The starting design was a 79-residue minibinder that laid three β-strands against a largely helical face of its target, an acyl carrier protein from Cytophagales. All structures and binding effects described here were predicted by computation, not measured in a laboratory.

Target sequence: MKTITNMKKAIGVFRTYGIPLTGKKKQAHFYRELQMDKIFVDGLVYELENELDRVLTDDTATRVETPSELLEELLTA

Starting design: NSEDDIEVEVFSLKNGEKIVVFEVEGELRGLAVDKNGNILHHPGVSPELLEKFEILRKAKSEKELFELAFKAIVSVFVQ

Predicted complex (target, then binder):
Amino acid sequence: MKTITNMKKAIGVFRTYGIPLTGKKKQAHFYRELQMDKIFVDGLVYELENELDRVLTDDTATRVETPSELLEELLTA
Amino acid sequence: NSEDDIEVEVFSLKNGEKIVVFEVEGELRGLAVDKNGNILHHPGVSPELLEKFEILRKAKSEKELFELAFKAIVSVFVQ
């Protein structure tokens, strides 16, 4: 099952950025609540795209603001 | 093993599927279910835990799915 394998890979990437995907942090706004710089969020997206062999559109990458939103876009096409 | 060693999260995908991700004893496992709680894929999930996961069909929300999944995992891994 590719979706579950990709989910596990993505959780690993989030963990290297200090974002445990358990509890409240998966719904936390990258900029307002997690207080991440745009550069770090861009890096997170880039690493997720590489790990999952995906490329998000500019519209999608701009629209996602929480870890859950980003992960759901990466896992569904 | 204790409840403190158990982490569970539920993710809702746009196609209506949900992924139950859990970590027990340092091992990350995943279970895919459809919108009705039917198990679609369960790599690395033991037969004992799969039997307990039948209760997931009773979940009517993501929150309830989380609660039932946590209960099922605890019943297998916590004495």
């Amino acid at each position: 099952m590719k979706t579950i394998t990709n989910m596990k890979k993505a959780i690993g990437v989030f963990r290297t950025y200090g974002i445990p995907l358990t509890g409240k942090k998966k719904q936390a706004h990258f900029y307002r609540e997690l207080q991440m710089d745009k550069i770090f969020v861009d890096g997170l997206v880039y690493e997720l795209e590489n790990e999952l062999d995906r490329v998000l559109t500019d519209d999608t990458a701009t629209r996602v603001e929480t870890p859950s939103e980003l992960l759901e876009e990466l896992l569904t096409a | 093993n204790s409840e403190d060693d158990i982490e569970v999260e539920v993710f809702s995908l746009k196609n209506g599927e949900k992924i139950v991700v859990f970590e027990v004893e340092g091992e990350l496992r995943g279970l895919a279910v459809d919108k009705n709680g039917n198990i679609l894929h369960h790599p690395g999930v033991s037969p004992e835990l799969l039997e307990k996961f039948e209760i997931l069909r009773k979940a009517k929300s993501e929150k309830e799915l989380f609660e039932l999944a946590f209960k099922a995992i605890v019943s297998v891994f916590v004495q």

On the binder's first strand, F11 rested against target M7, L21, K26 and L71. Target K26 also formed salt bridges with binder E9 and E62. The second and third strands covered the target helix running from K2 to R15, and a binder loop carrying H41 and P43 met the target's N-terminus. Each variant was compared with the reference, the best design up to that point.

## Variant 1: E23→M

With E23→M, the binder was predicted to bind the target less avidly. On the second strand, E23 had formed a salt bridge with target R15. Methionine may have been a poor neighbour for that charged residue, but the variant could not be placed reliably on the target, so the cause remained uncertain.

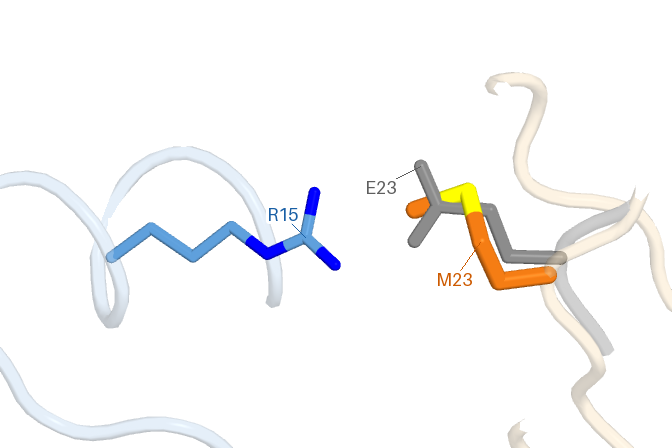
E23→M beside target R15, with the old side chain in gray, the new one in orange and the target in blue. Each close-up shows one of several predicted models, with close polar atoms joined by dashes; a bond that most other predictions lack is treated as absent in the text.

## Variant 2: H41→F

The H41→F variant was computed to bind less tightly than the reference. The loop histidine had touched target M1 and hydrogen-bonded to its backbone. Phenylalanine's ring cannot make that bond, a plausible cause, although no dependable model of the complex emerged.

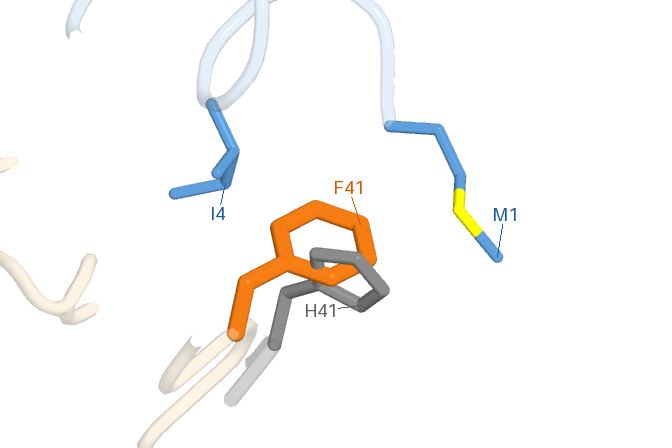
H41→F with target M1 and I4.

## Variant 3: F11→Y

The predicted grip of the F11→Y variant loosened. Tyrosine added a hydroxyl to a ring that had lain among target M7, L21, K26 and L71. This largely nonpolar patch may have preferred the plain ring, but the new binding geometry was too uncertain to tell.

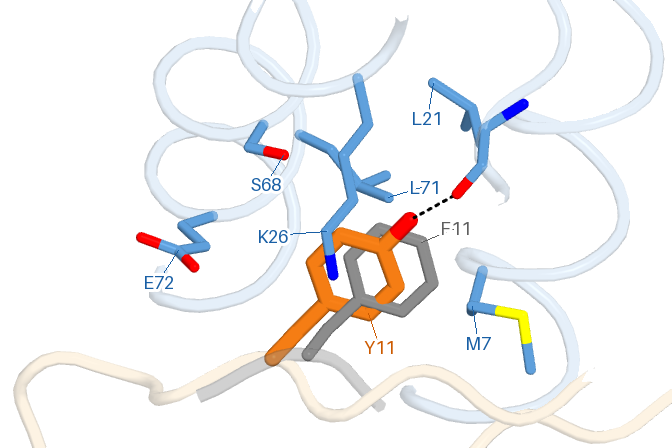
F11→Y with target M7, L21, K26, S68, L71 and E72.

## Variant 4: L28→F

The modelled outcome for L28→F, relative to the reference, was a loss. From the third strand, leucine had leaned on target K8 and I11. A rigid aromatic ring might have fitted poorly there, though no trustworthy bound structure was available to show it.

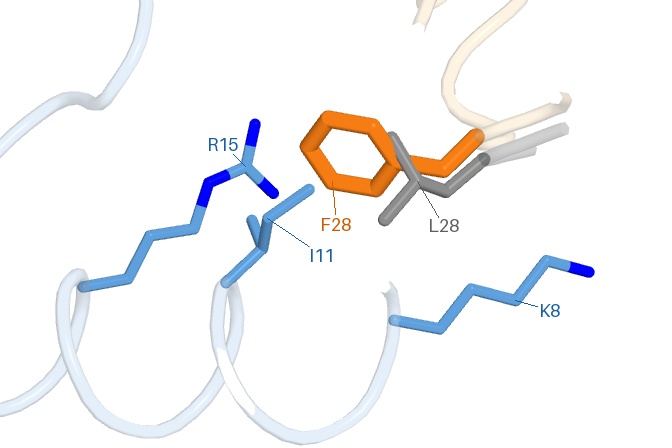
L28→F with target K8, I11 and R15.

## Variant 5: H41→E

The computed verdict on H41→E was improved binding. Whereas histidine had engaged target M1, glutamate lay against target T3 and I4, hydrogen-bonding to both backbones and to the threonine side chain. The first turn of a helix exposes backbone NH groups and carries partial positive charge, which probably suited the carboxylate. Although binder E7 no longer rested on target T22, this variant became the reference.

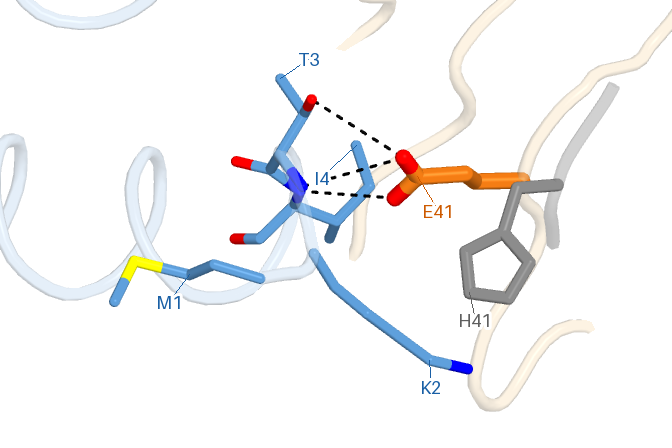
H41→E with target M1, K2, T3 and I4.

## Variant 6: A32→L

With A32→L, the binder was expected to bind more avidly. On the third strand, alanine had only grazed target I4, while leucine reached both T3 and I4. The longer side chain likely buried nonpolar surface that alanine had left uncovered. The mutation was carried forward.

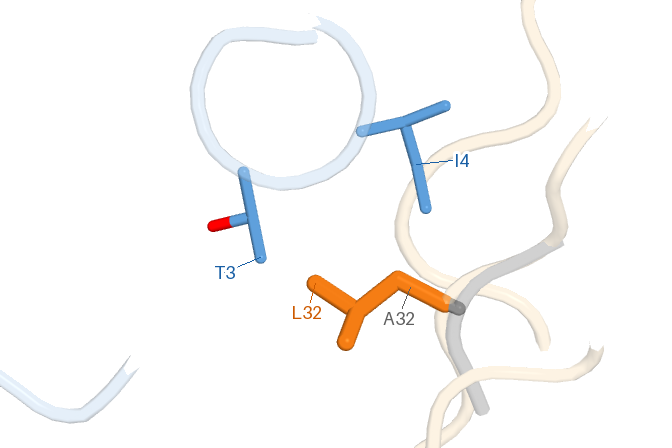
A32→L with target T3 and I4.

## Variant 7: F11→H

The F11→H variant was predicted to bind less tightly than the reference. Phenylalanine by now contacted target L21, K26, S68, L71 and E72, of which histidine kept only L71. Binder S12 and L13 also lost their hold on target E72, suggesting that the smaller, more polar ring seated the first strand less well.

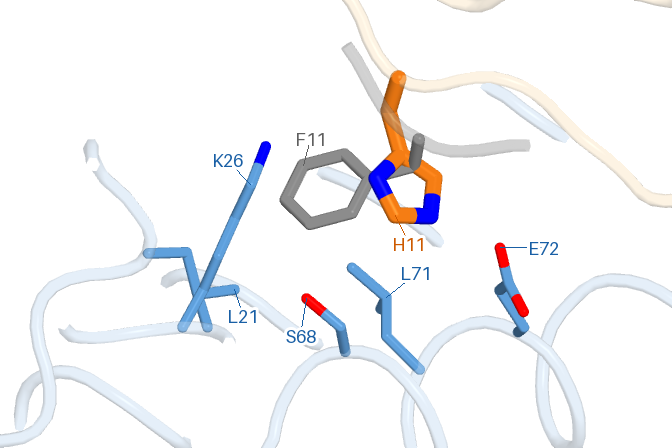
F11→H with target L21, K26, S68, L71 and E72.

## Variant 8: R29→L + F66→K

The modelled grip of the R29→L + F66→K variant tightened. Third-strand position 29 only brushed target M7 and K8 with either side chain, and position 66, in the binder's second helix, made no lasting target contact before or after. Binder E7 lost a hydrogen bond to target T22. These contacts did not explain the gain, and neither mutation could be credited alone. Both entered the reference.

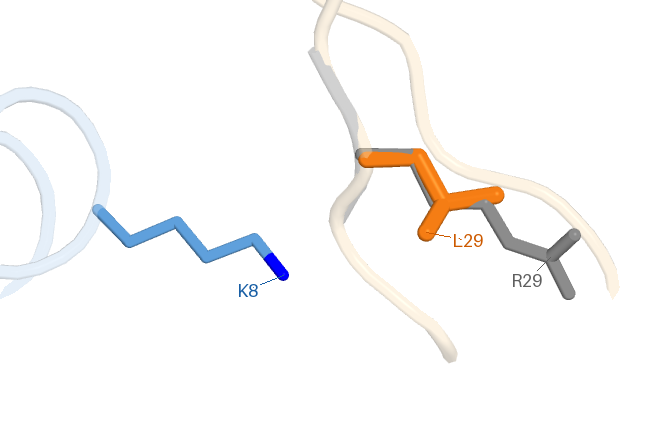
R29→L with target K8.

## Variant 9: G30→F

The predicted binding outcome for G30→F was a large loss. Glycine on the third strand had scarcely met target I4 and M7, whereas phenylalanine pressed against both, along with K8 and I11. Meanwhile, binder F11 shifted from target S68 and E72 toward M7 and K26, and binder S12 lost its backbone hydrogen bond to target E72. The added bulk apparently made local contacts at the expense of the sheet's overall fit.

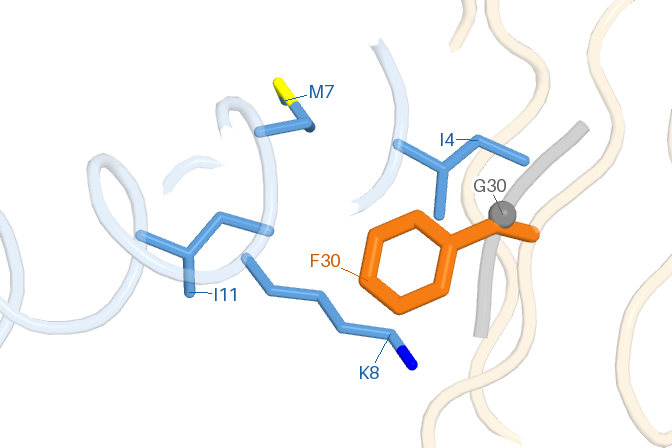
G30→F with target I4, M7, K8 and I11.

## Variant 10: E23→N

The computed verdict on E23→N was essentially unchanged binding. Asparagine gave up the salt bridge to target R15 and found no stable replacement. The bridge therefore seemed dispensable in this reference, and its absence alone might not explain the earlier methionine result. E23 was retained.

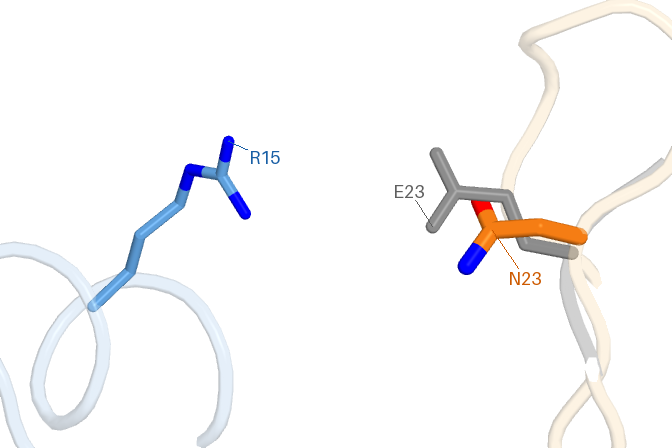
E23→N with target R15.

## Variant 11: S12→D + G30→S

With S12→D + G30→S, the binder was predicted to bind far less avidly. First-strand position 12 lost its backbone hydrogen bond to target E72, while the new serine at 30 settled against target I4. Binder F11 shifted as it had with G30→F, and binder L13 let go of target E72. The resemblance suggested crowding at position 30, but aspartate might also have been repelled by target E72, and the two effects could not be separated.

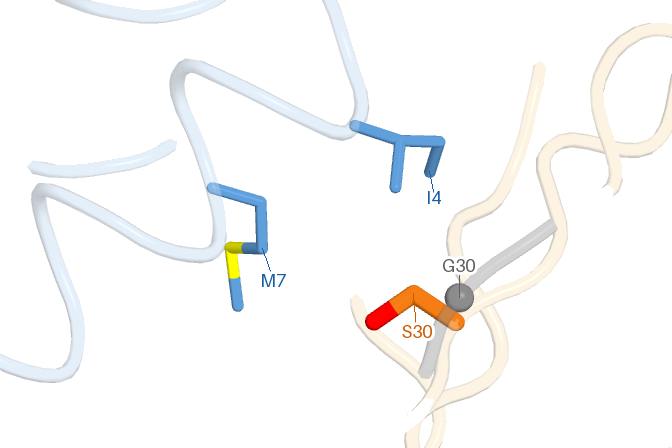
G30→S with target I4 and M7.

## Variant 12: L28→V

The L28→V variant was computed to bind less tightly than the reference. Leucine had lain against target K8 and I11, with a backbone hydrogen bond to K8, but the shorter valine only skimmed K8, I11 and R15. Bonds from binder E9 to target G23 and from binder E62 to target K26 also disappeared. Together with L28→F, this suggested a site matched to leucine's reach and shape.

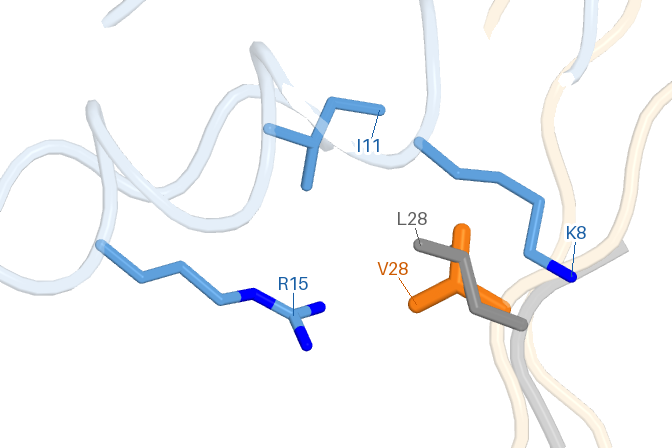
L28→V with target K8, I11 and R15.

## Variant 13: F11→Y

When F11→Y was made in the current reference, the predicted grip loosened. Tyrosine kept the ring's contacts with target L21, S68, L71 and E72, added K26, and hydrogen-bonded to the L21 backbone. However, binder E62 lost its salt bridge to target K26. The new bond may not have repaid that loss or the cost of stripping water from the hydroxyl.

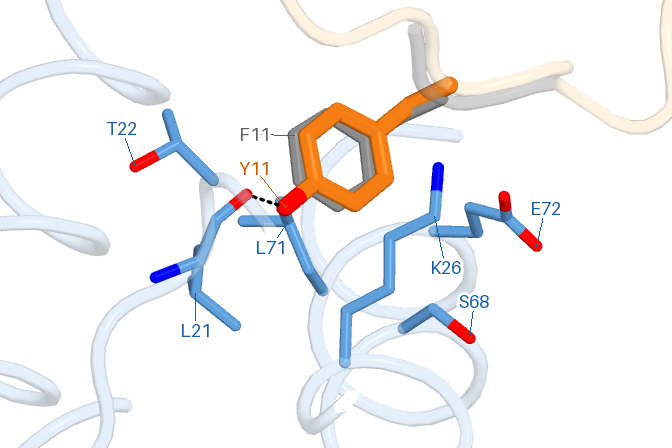
F11→Y with target L21, T22, K26, S68, L71 and E72.

## Variant 14: I19→V

Against the reference, the modelled outcome for I19→V was a gain. Second-strand isoleucine had sat against target T3, I4, M7 and L75, all of which valine touched only lightly. Removing a carbon may have eased crowding, although the contacts alone did not account for the improvement. The mutation was kept.

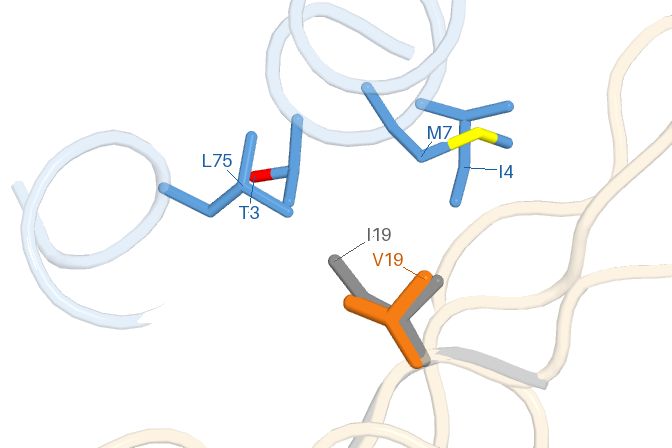
I19→V with target T3, I4, M7 and L75.

## Variant 15: F11→V

The computed verdict on F11→V was greatly reduced binding. Valine still reached target L71 and E72, but no longer L21, K26 or S68. Backbone hydrogen bonds from binder V10 to target K26 and from binder S12 to target E72 vanished too. The full ring appeared to hold the neighbouring backbone in position.

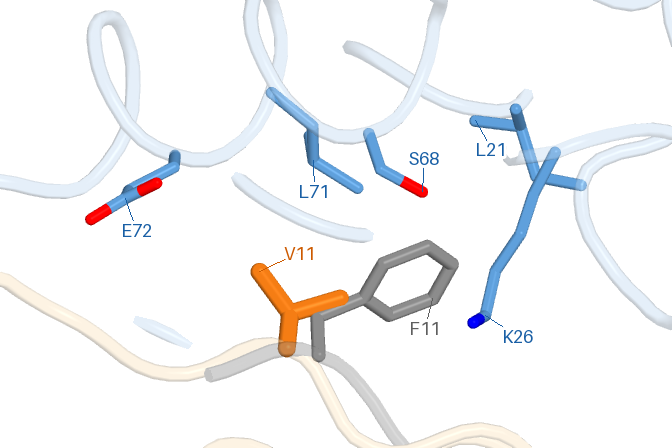
F11→V with target L21, K26, S68, L71 and E72.

## Variant 16: E9→D + L13→M

With E9→D + L13→M, both on the first strand, the binder was expected to bind far less avidly. The shorter aspartate kept the salt bridge to target K26 but lost the packing against T22 and K26 and the hydrogen bond to the G23 backbone. Methionine kept target L75 but exchanged E72 for T3, and binder E62 lost its bridge to target K26. Either mutation, or both, could have been responsible.

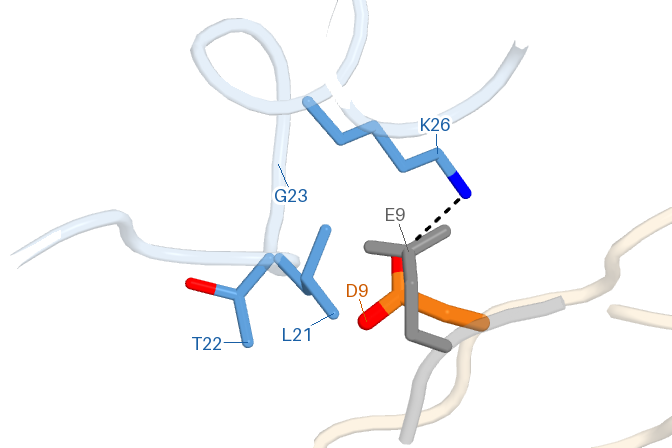
E9→D with target L21, T22, G23 and K26.

## The final design and the target's preferences

The best design was variant 14, carrying I19→V + R29→L + A32→L + H41→E + F66→K. It was predicted to bind far better than the start, with a confidently modelled interface.

Final design: NSEDDIEVEVFSLKNGEKVVVFEVEGELLGLLVDKNGNILEHPGVSPELLEKFEILRKAKSEKELKELAFKAIVSVFVQ

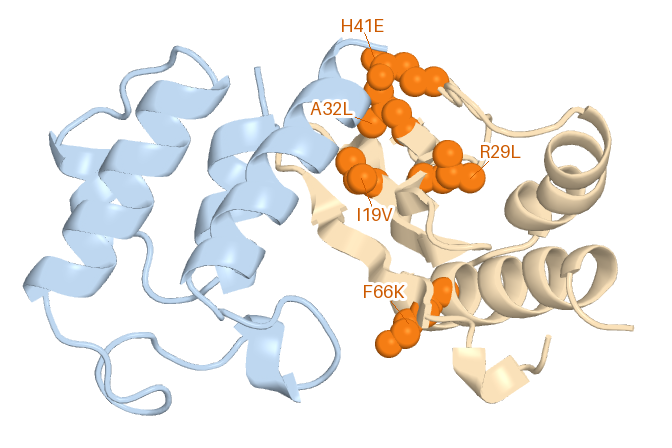
The whole final complex, with the target in pale blue, the binder in pale orange and the side chains that differ from the start as orange spheres.

The predictions favored a first strand anchored by phenylalanine at binder position 11, flanked by backbone hydrogen bonds to target K26 and E72. They also favored keeping binder E9, S12 and L13, although these were changed only in double mutants. Along the target's first helix, the preferred binder residues were leucine at 28 and 32, the smaller valine at 19, glycine at 30, and glutamate at 41 to cap the helix's N-terminal end. Position 23 accepted either glutamate or asparagine, while L29 and K66 were supported only as a pair.

The predictions disfavored tyrosine, histidine or valine at binder position 11, methionine at 23, phenylalanine or valine at 28, bulk at 30, and phenylalanine at 41. Above all, they favored side chains that fitted the target helix without pulling the binder's first strand away from target K26 and E72.